Tuning a nanobody against a Synechocystis AIG2-like protein

The target is a gamma-glutamylcyclotransferase AIG2-like domain-containing protein from Synechocystis: MTVKVFVYGTLMPGECNHQAYCPSQIEPPARGYVLGQIYHLQHFGYPAMAIGQDRVWGYCLTFPPNFFLDQLDSLEDYQAERDPEENVYERCWATVFDPQGGEMAGAWLYRMDPRKIERYGGIYLPTGCWSGCQEFPH

The starting binder is a nanobody: EVQLVESGGGLVQPGRSLTLSCAASGSTSSFRYMGWYRQAPGKQRELVAAILAGRSNSADSVKGRFTISRDNAKNSIYLQMNSLRPEDTALYYCARGRWFDEEDAYWGQGTQVTVSS

Structure prediction before any mutation:
Amino acid sequence: MTVKVFVYGTLMPGECNHQAYCPSQIEPPARGYVLGQIYHLQHFGYPAMAIGQDRVWGYCLTFPPNFFLDQLDSLEDYQAERDPEENVYERCWATVFDPQGGEMAGAWLYRMDPRKIERYGGIYLPTGCWSGCQEFPH
Amino acid sequence: EVQLVESGGGLVQPGRSLTLSCAASGSTSSFRYMGWYRQAPGKQRELVAAILAGRSNSADSVKGRFTISRDNAKNSIYLQMNSLRPEDTALYYCARGRWFDEEDAYWGQGTQVTVSS
Repeated sequence: MTVKVFVYGTLMPGECNHQAYCPSQIEPPARGYVLGQIYHLQHFGYPAMAIGQDRVWGYCLTFPPNFFLDQLDSLEDYQAERDPEENVYERCWATVFDPQGGEMAGAWLYRMDPRKIERYGGIYLPTGCWSGCQEFPH
Repeated sequence: EVQLVESGGGLVQPGRSLTLSCAASGSTSSFRYMGWYRQAPGKQRELVAAILAGRSNSADSVKGRFTISRDNAKNSIYLQMNSLRPEDTALYYCARGRWFDEEDAYWGQGTQVTVSS
């Protein structure tokens, strides 16, 4: 089965980590959203998404069945067997919606606990959209 | 118990480079946050650069000039400072901890960087 990953930050097409961490895609990135709440971690320069009901916009990336998530897990400091308090992000499964609100796919994504977002200085993004070249409020 | 020791500061001319080092002793396996801070005379301490998870960032005031990095085998973090300006003169501190909270972090005693002709 193919491996699908929803990305909303530095892993998006045109963002700084896309080329290094998202090789061997077998379909063009598909624009869509997941339900959540996205924040900018102003001191670290990248976003985090918490559980929530906003439309968090990004892309669904599709990889071959032999794609391993290990490098993405390492980037996000996630280990499945480790106490979740020791992880920066948690890898989760979510429904991705197309721009018209239809269910498009299930995909892996990386969420962050709201308590960690608060401690890391997260600034809420009510638009649901993050970009690496965007100016963020202080 | 964790102790942090900064080194590499000194007097340099504007436009030159320095590399600061921060070596940790003790167990840091649970520390996800790593940062460099600076404090100039009469100013508040400010974050210069930080690592959280596998990503790093530099403050806007030094972006493009300063880069934080780490060497887990040596239990050390570094600050590469290029194109130094007189305004970069400050006492530089490293900090490490589990959270982005200055009260929960371990701090070194600092290393002085002076940029003057």

The site has a hydrophobic middle, formed by target Phe44, Tyr46, Val88 and Tyr120. Around it lie the target's acidic Glu76, Asp77, Glu85 and Glu86, and a helix bearing Lys116 and Arg119. Of the nanobody's binding loops, CDR1 faces acidic residues, CDR2 crosses the middle and CDR3 reaches that helix. Numbering runs sequentially along each chain and follows no antibody scheme.

All structures and outcomes here are computed, and none has been measured. Each round mutates the parent, meaning the best design so far.

1. Q: What does Ala53→Trp do in CDR2? A: It is predicted to impair binding severely. Alanine rests against target Val88, while the tryptophan variant cannot be placed reliably on the target. The large ring probably lacks room, though there are no dependable contacts to confirm this. Ala53 stays.

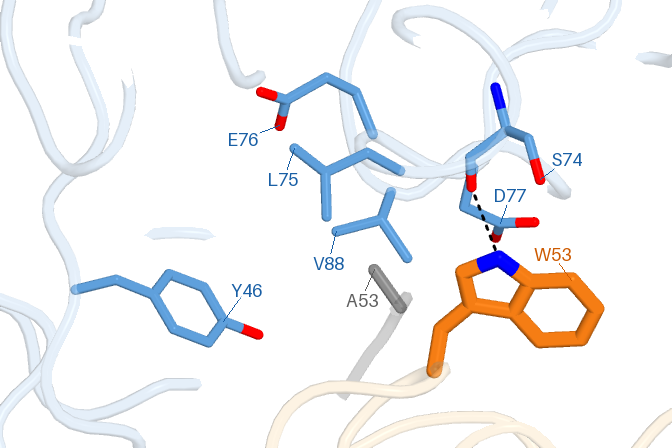
Ala53→Trp, with the old side chain in gray, the new in orange and target residues, including Asp77 and Val88, in blue. Each close-up shows one of several predicted models, with close polar atoms joined by dashes; the text follows the consensus of the predictions, so the two can differ.

2. Q: How does Asn57→Ala fare, further along CDR2? A: It is computed to be about neutral. Alanine still touches target Phe44, but gives up the contact with Gly45 and a hydrogen bond to the His43 backbone. Binder Leu52 also loses its packing against target Tyr46. These losses appear affordable, and the parent is unchanged.

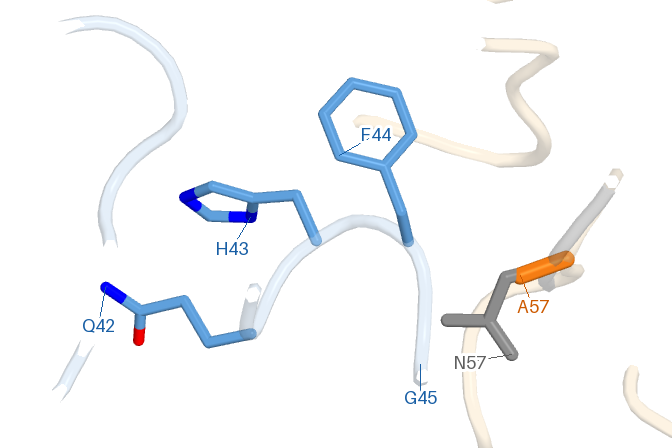
Asn57→Ala beside target His43, Phe44 and Gly45.

3. Q: What follows from Arg32→Lys in CDR1? A: It is expected to enhance affinity greatly. Both side chains form a salt bridge with target Asp77, touch Val88, hydrogen-bond to the Glu86 backbone and lie near the like-charged Arg82. Lysine trades the salt bridge to target Glu86 for packing against it. Its smaller charged group may fit this mixed-charge patch better, but the contacts do not clearly explain so large a gain. This variant becomes the parent.

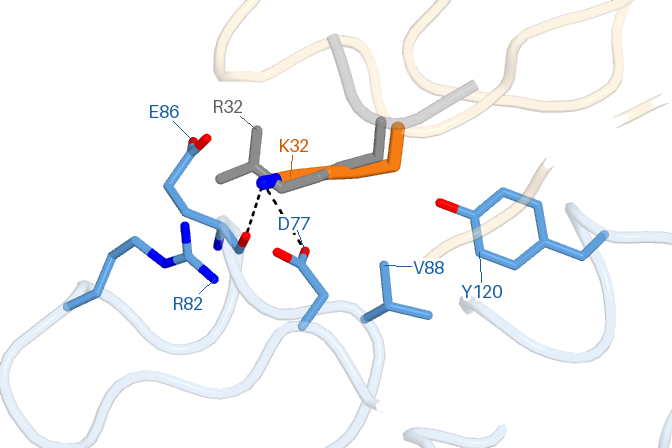
Arg32→Lys among target Asp77, Arg82, Glu86 and Val88.

4. Q: And Leu52→Asp in CDR2? A: It is computed to be strongly unfavorable. Leucine nestles among target Phe44, Tyr46, Val88 and Tyr120, its backbone hydrogen-bonded to Tyr46. Aspartate yields no trustworthy model of the complex, plausibly because burying a charge among these residues is costly. Leucine remains.

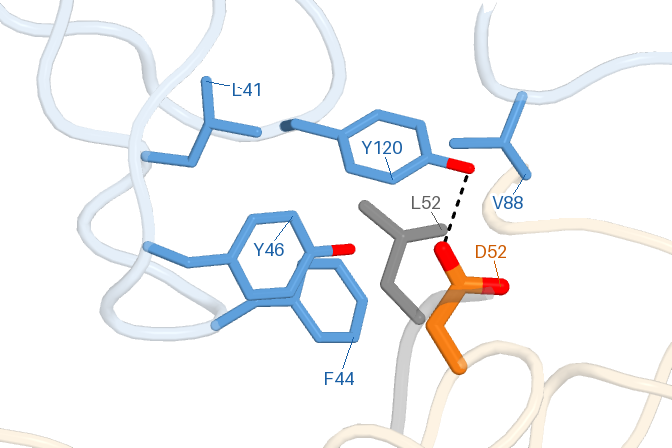
Leu52→Asp with target Phe44, Tyr46, Val88 and Tyr120.

5. Q: What happens with Phe31→Leu/Trp99→Tyr, in CDR1 and CDR3? A: The pair outperforms the parent in silico. Neither residue at position 31 makes lasting contact with the target. Tyrosine, like tryptophan, lies against target Lys116, Arg119 and Tyr120. The unchanged contacts leave the gain unexplained, and neither mutation can be credited alone. Both are carried forward.

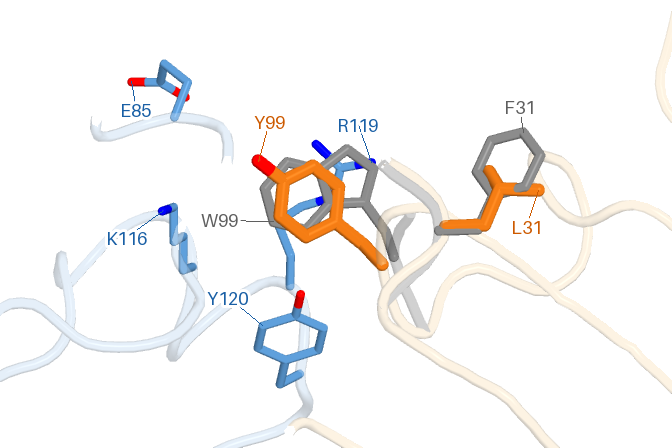
Phe31→Leu/Trp99→Tyr, shown with target Glu85, Lys116, Arg119 and Tyr120.

6. Q: How does CDR2 respond to Gly54→Leu? A: The mutation is expected to reduce affinity sharply. Glycine's backbone hydrogen-bonds to that of target Leu75. Leucine replaces this bond with packing, and binder Ala53 loses contact with target Glu76. Glycine may permit a loop shape that a side chain disturbs, and it is retained.

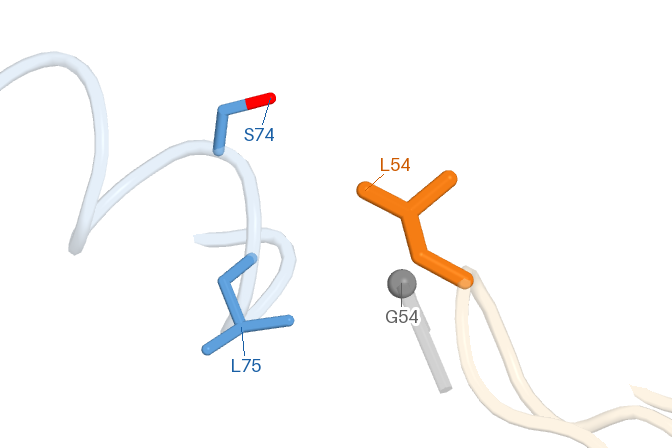
Gly54→Leu next to target Ser74 and Leu75.

7. Q: What about Leu52→Val? A: It underperforms by a wide margin in silico. Valine keeps the backbone hydrogen bond to target Tyr46 but no longer packs against that residue, and binder Asn57 loses its bond to target His43. Round 2 tolerates both losses, so they are not the whole explanation. The shorter, beta-branched valine may fill the hydrophobic middle poorly. The parent stands.

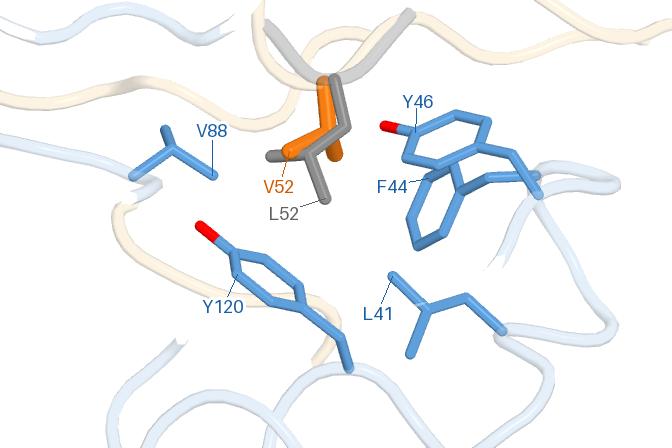
Leu52→Val amid target Phe44, Tyr46, Val88 and Tyr120.

8. Q: What is the effect of Asp104→Thr in CDR3? A: Predicted binding is essentially unchanged. Aspartate forms a salt bridge with target Arg119, whereas threonine has no persistent partner on the target. The bridge seems to add little, as is common when water competes for the charges. The parent keeps Asp104.

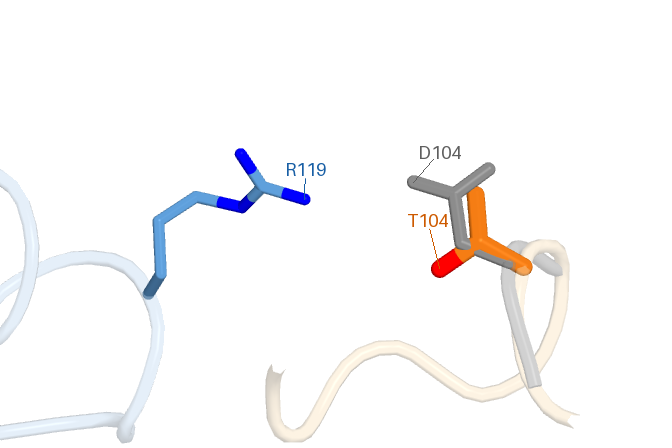
Asp104→Thr near target Arg119.

9. Q: How does Ser30→His fare in CDR1? A: It roughly matches the parent in silico. Serine's hydrogen bond to target Glu86 gives way to a glancing contact, suggesting that the bond is dispensable. The mutation is not adopted.

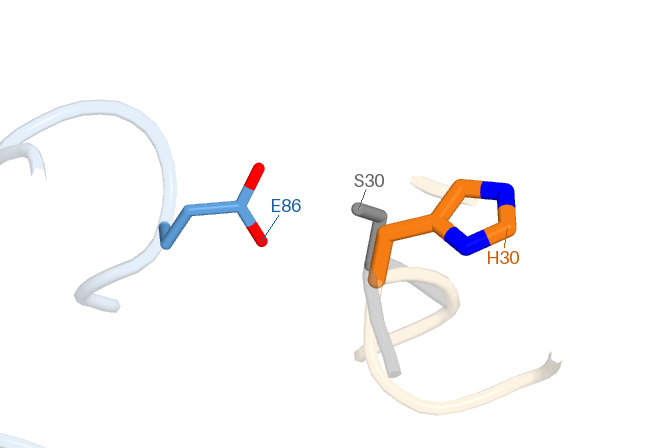
Ser30→His beside target Glu86.

10. Q: What does Ala53→Pro do? A: It is computed to be highly unfavorable. Proline keeps the contact with target Val88 but touches Asp77 in place of Glu76. Binder Lys32 stops packing against target Asp77 and Val88, and binder Leu52 loses its backbone bond to target Tyr46. New contacts, from binder Arg55 to target Tyr89 and binder Asn57 to target Cys16, apparently fail to compensate. The rigid ring probably distorts the loop, and alanine stays.

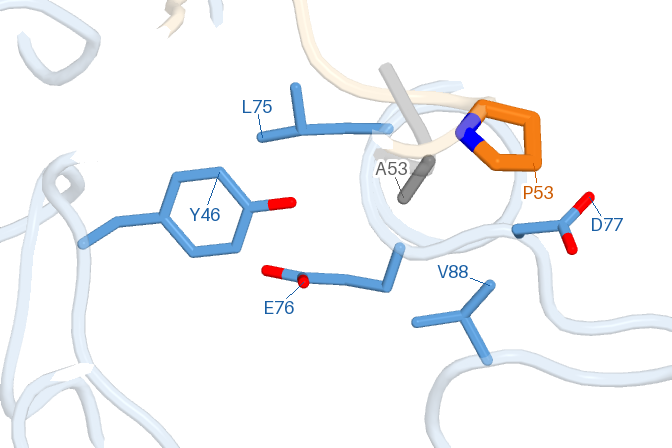
Ala53→Pro with target Tyr46, Glu76, Asp77 and Val88.

11. Q: What comes of Gly54→Gln/Arg55→Lys in CDR2? A: Together they are predicted to impair binding greatly. Glutamine touches target Leu75 without the backbone bond. Lysine preserves the packing against target Tyr46 and Leu75 and the salt bridge with Glu76, but lacks arginine's hydrogen bond to Thr10. Other contacts shift too, with binder Phe100 leaving target Phe44. This round cannot divide the cost between the mutations, and neither is kept.

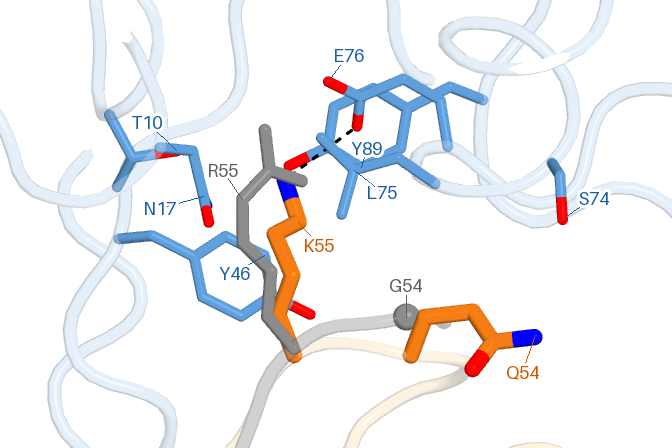
Gly54→Gln/Arg55→Lys alongside target Thr10, Tyr46, Leu75 and Glu76.

12. Q: And Tyr33→Phe in CDR1? A: It is predicted to improve binding. Either ring leans on target Phe44, so the contacts show no clear cause. Tyrosine's hydroxyl makes no hydrogen bond to the target, and removing it may make the ring easier to bury. This variant is the new parent.

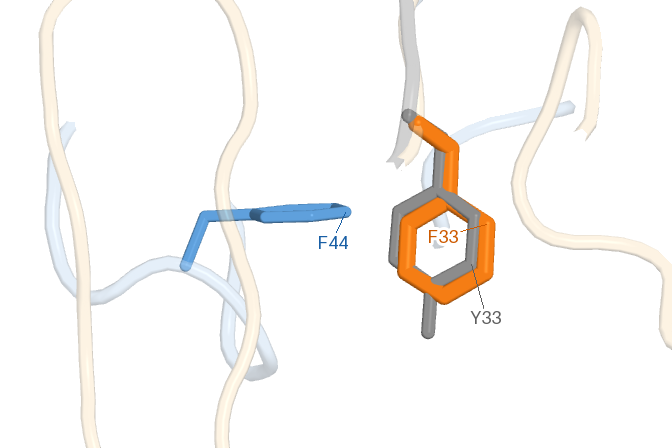
Tyr33→Phe next to target Phe44.

13. Q: How does Tyr99→Asp play out in CDR3? A: It is expected to reduce affinity steeply. Aspartate gains a salt bridge with target Arg119 and a hydrogen bond to Tyr120, but surrenders the packing against Lys116 and Arg119. Binder Ser30, Lys32 and Leu52 also lose contacts. A ring covering the nonpolar stems of those basic side chains seems worth more than an opposite charge. Tyrosine is retained.

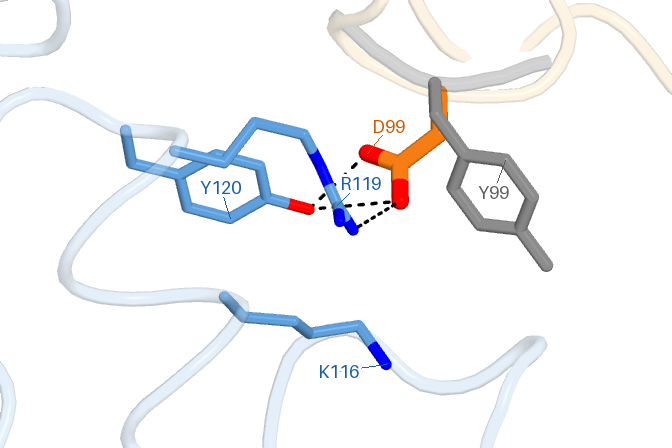
Tyr99→Asp, with the old binder overlaid on the new pose, beside target Lys116, Arg119 and Tyr120.

14. Q: What does Gly54→Gln do alone? A: It underperforms the parent in silico. As with leucine, packing against target Leu75 replaces the backbone hydrogen bond. The drop is smaller than in round 11, hinting that Arg55→Lys adds a cost there, although the parents differ. Glycine stays.

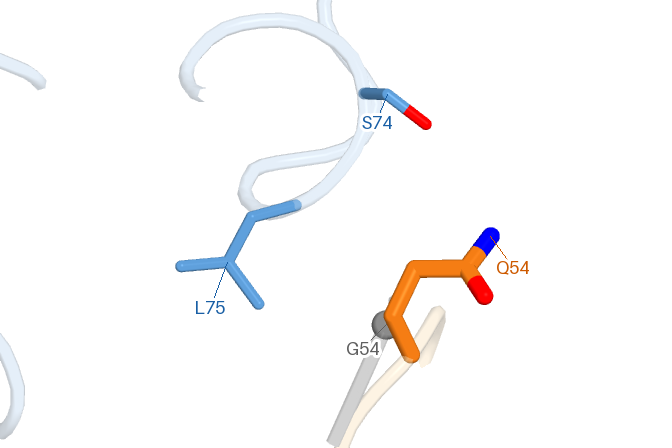
Gly54→Gln near target Ser74 and Leu75.

15. Q: What happens with Tyr99→Phe? A: Computed binding is about the same. Phenylalanine covers target Lys116, Arg119 and Tyr120 as tyrosine does, while binder Ser30 loses its bond to target Glu86. The ring appears to matter more than its hydroxyl. The parent keeps tyrosine.

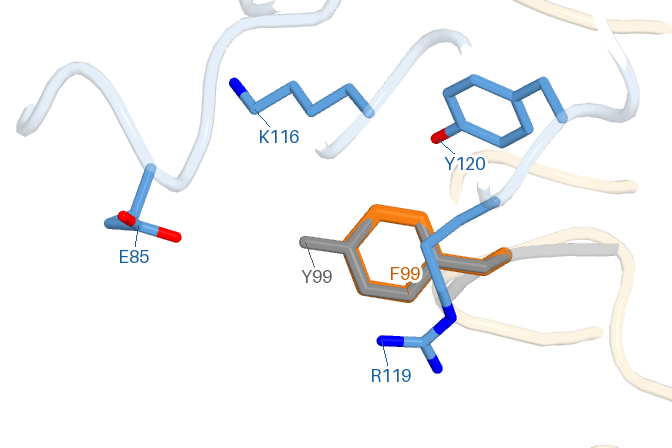
Tyr99→Phe with target Glu85, Lys116, Arg119 and Tyr120.

The best design overall, from round 12, carries Phe31→Leu/Arg32→Lys/Tyr33→Phe/Trp99→Tyr. Its interface is modelled with confidence, and it far outperforms the start in silico.

Its sequence is: EVQLVESGGGLVQPGRSLTLSCAASGSTSSLKFMGWYRQAPGKQRELVAAILAGRSNSADSVKGRFTISRDNAKNSIYLQMNSLRPEDTALYYCARGRYFDEEDAYWGQGTQVTVSS

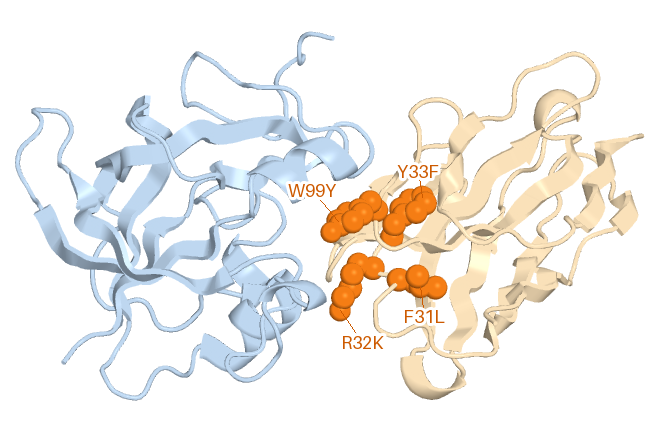
The whole final complex, with the target in pale blue, the binder in pale orange and side chains that differ from the start as orange spheres.

Against this target, the predictions favor a closely fitted CDR2. Binder Leu52 fills the hydrophobic middle, Ala53 stays small and Gly54 bonds to the target backbone. Arginine is the safer choice at binder position 55, though it is never varied alone. In CDR1 they favor lysine at 32, facing target Asp77, and phenylalanine at 33, against target Phe44. In CDR3, tyrosine or phenylalanine at 99 suits the target helix.

The polar contacts of binder positions 30, 57 and 104 look individually optional. The changes to avoid are a charged or shorter side chain at 52, bulk or proline at 53, replacing glycine at 54, and trading the ring at 99 for an acid, even one that gains a salt bridge.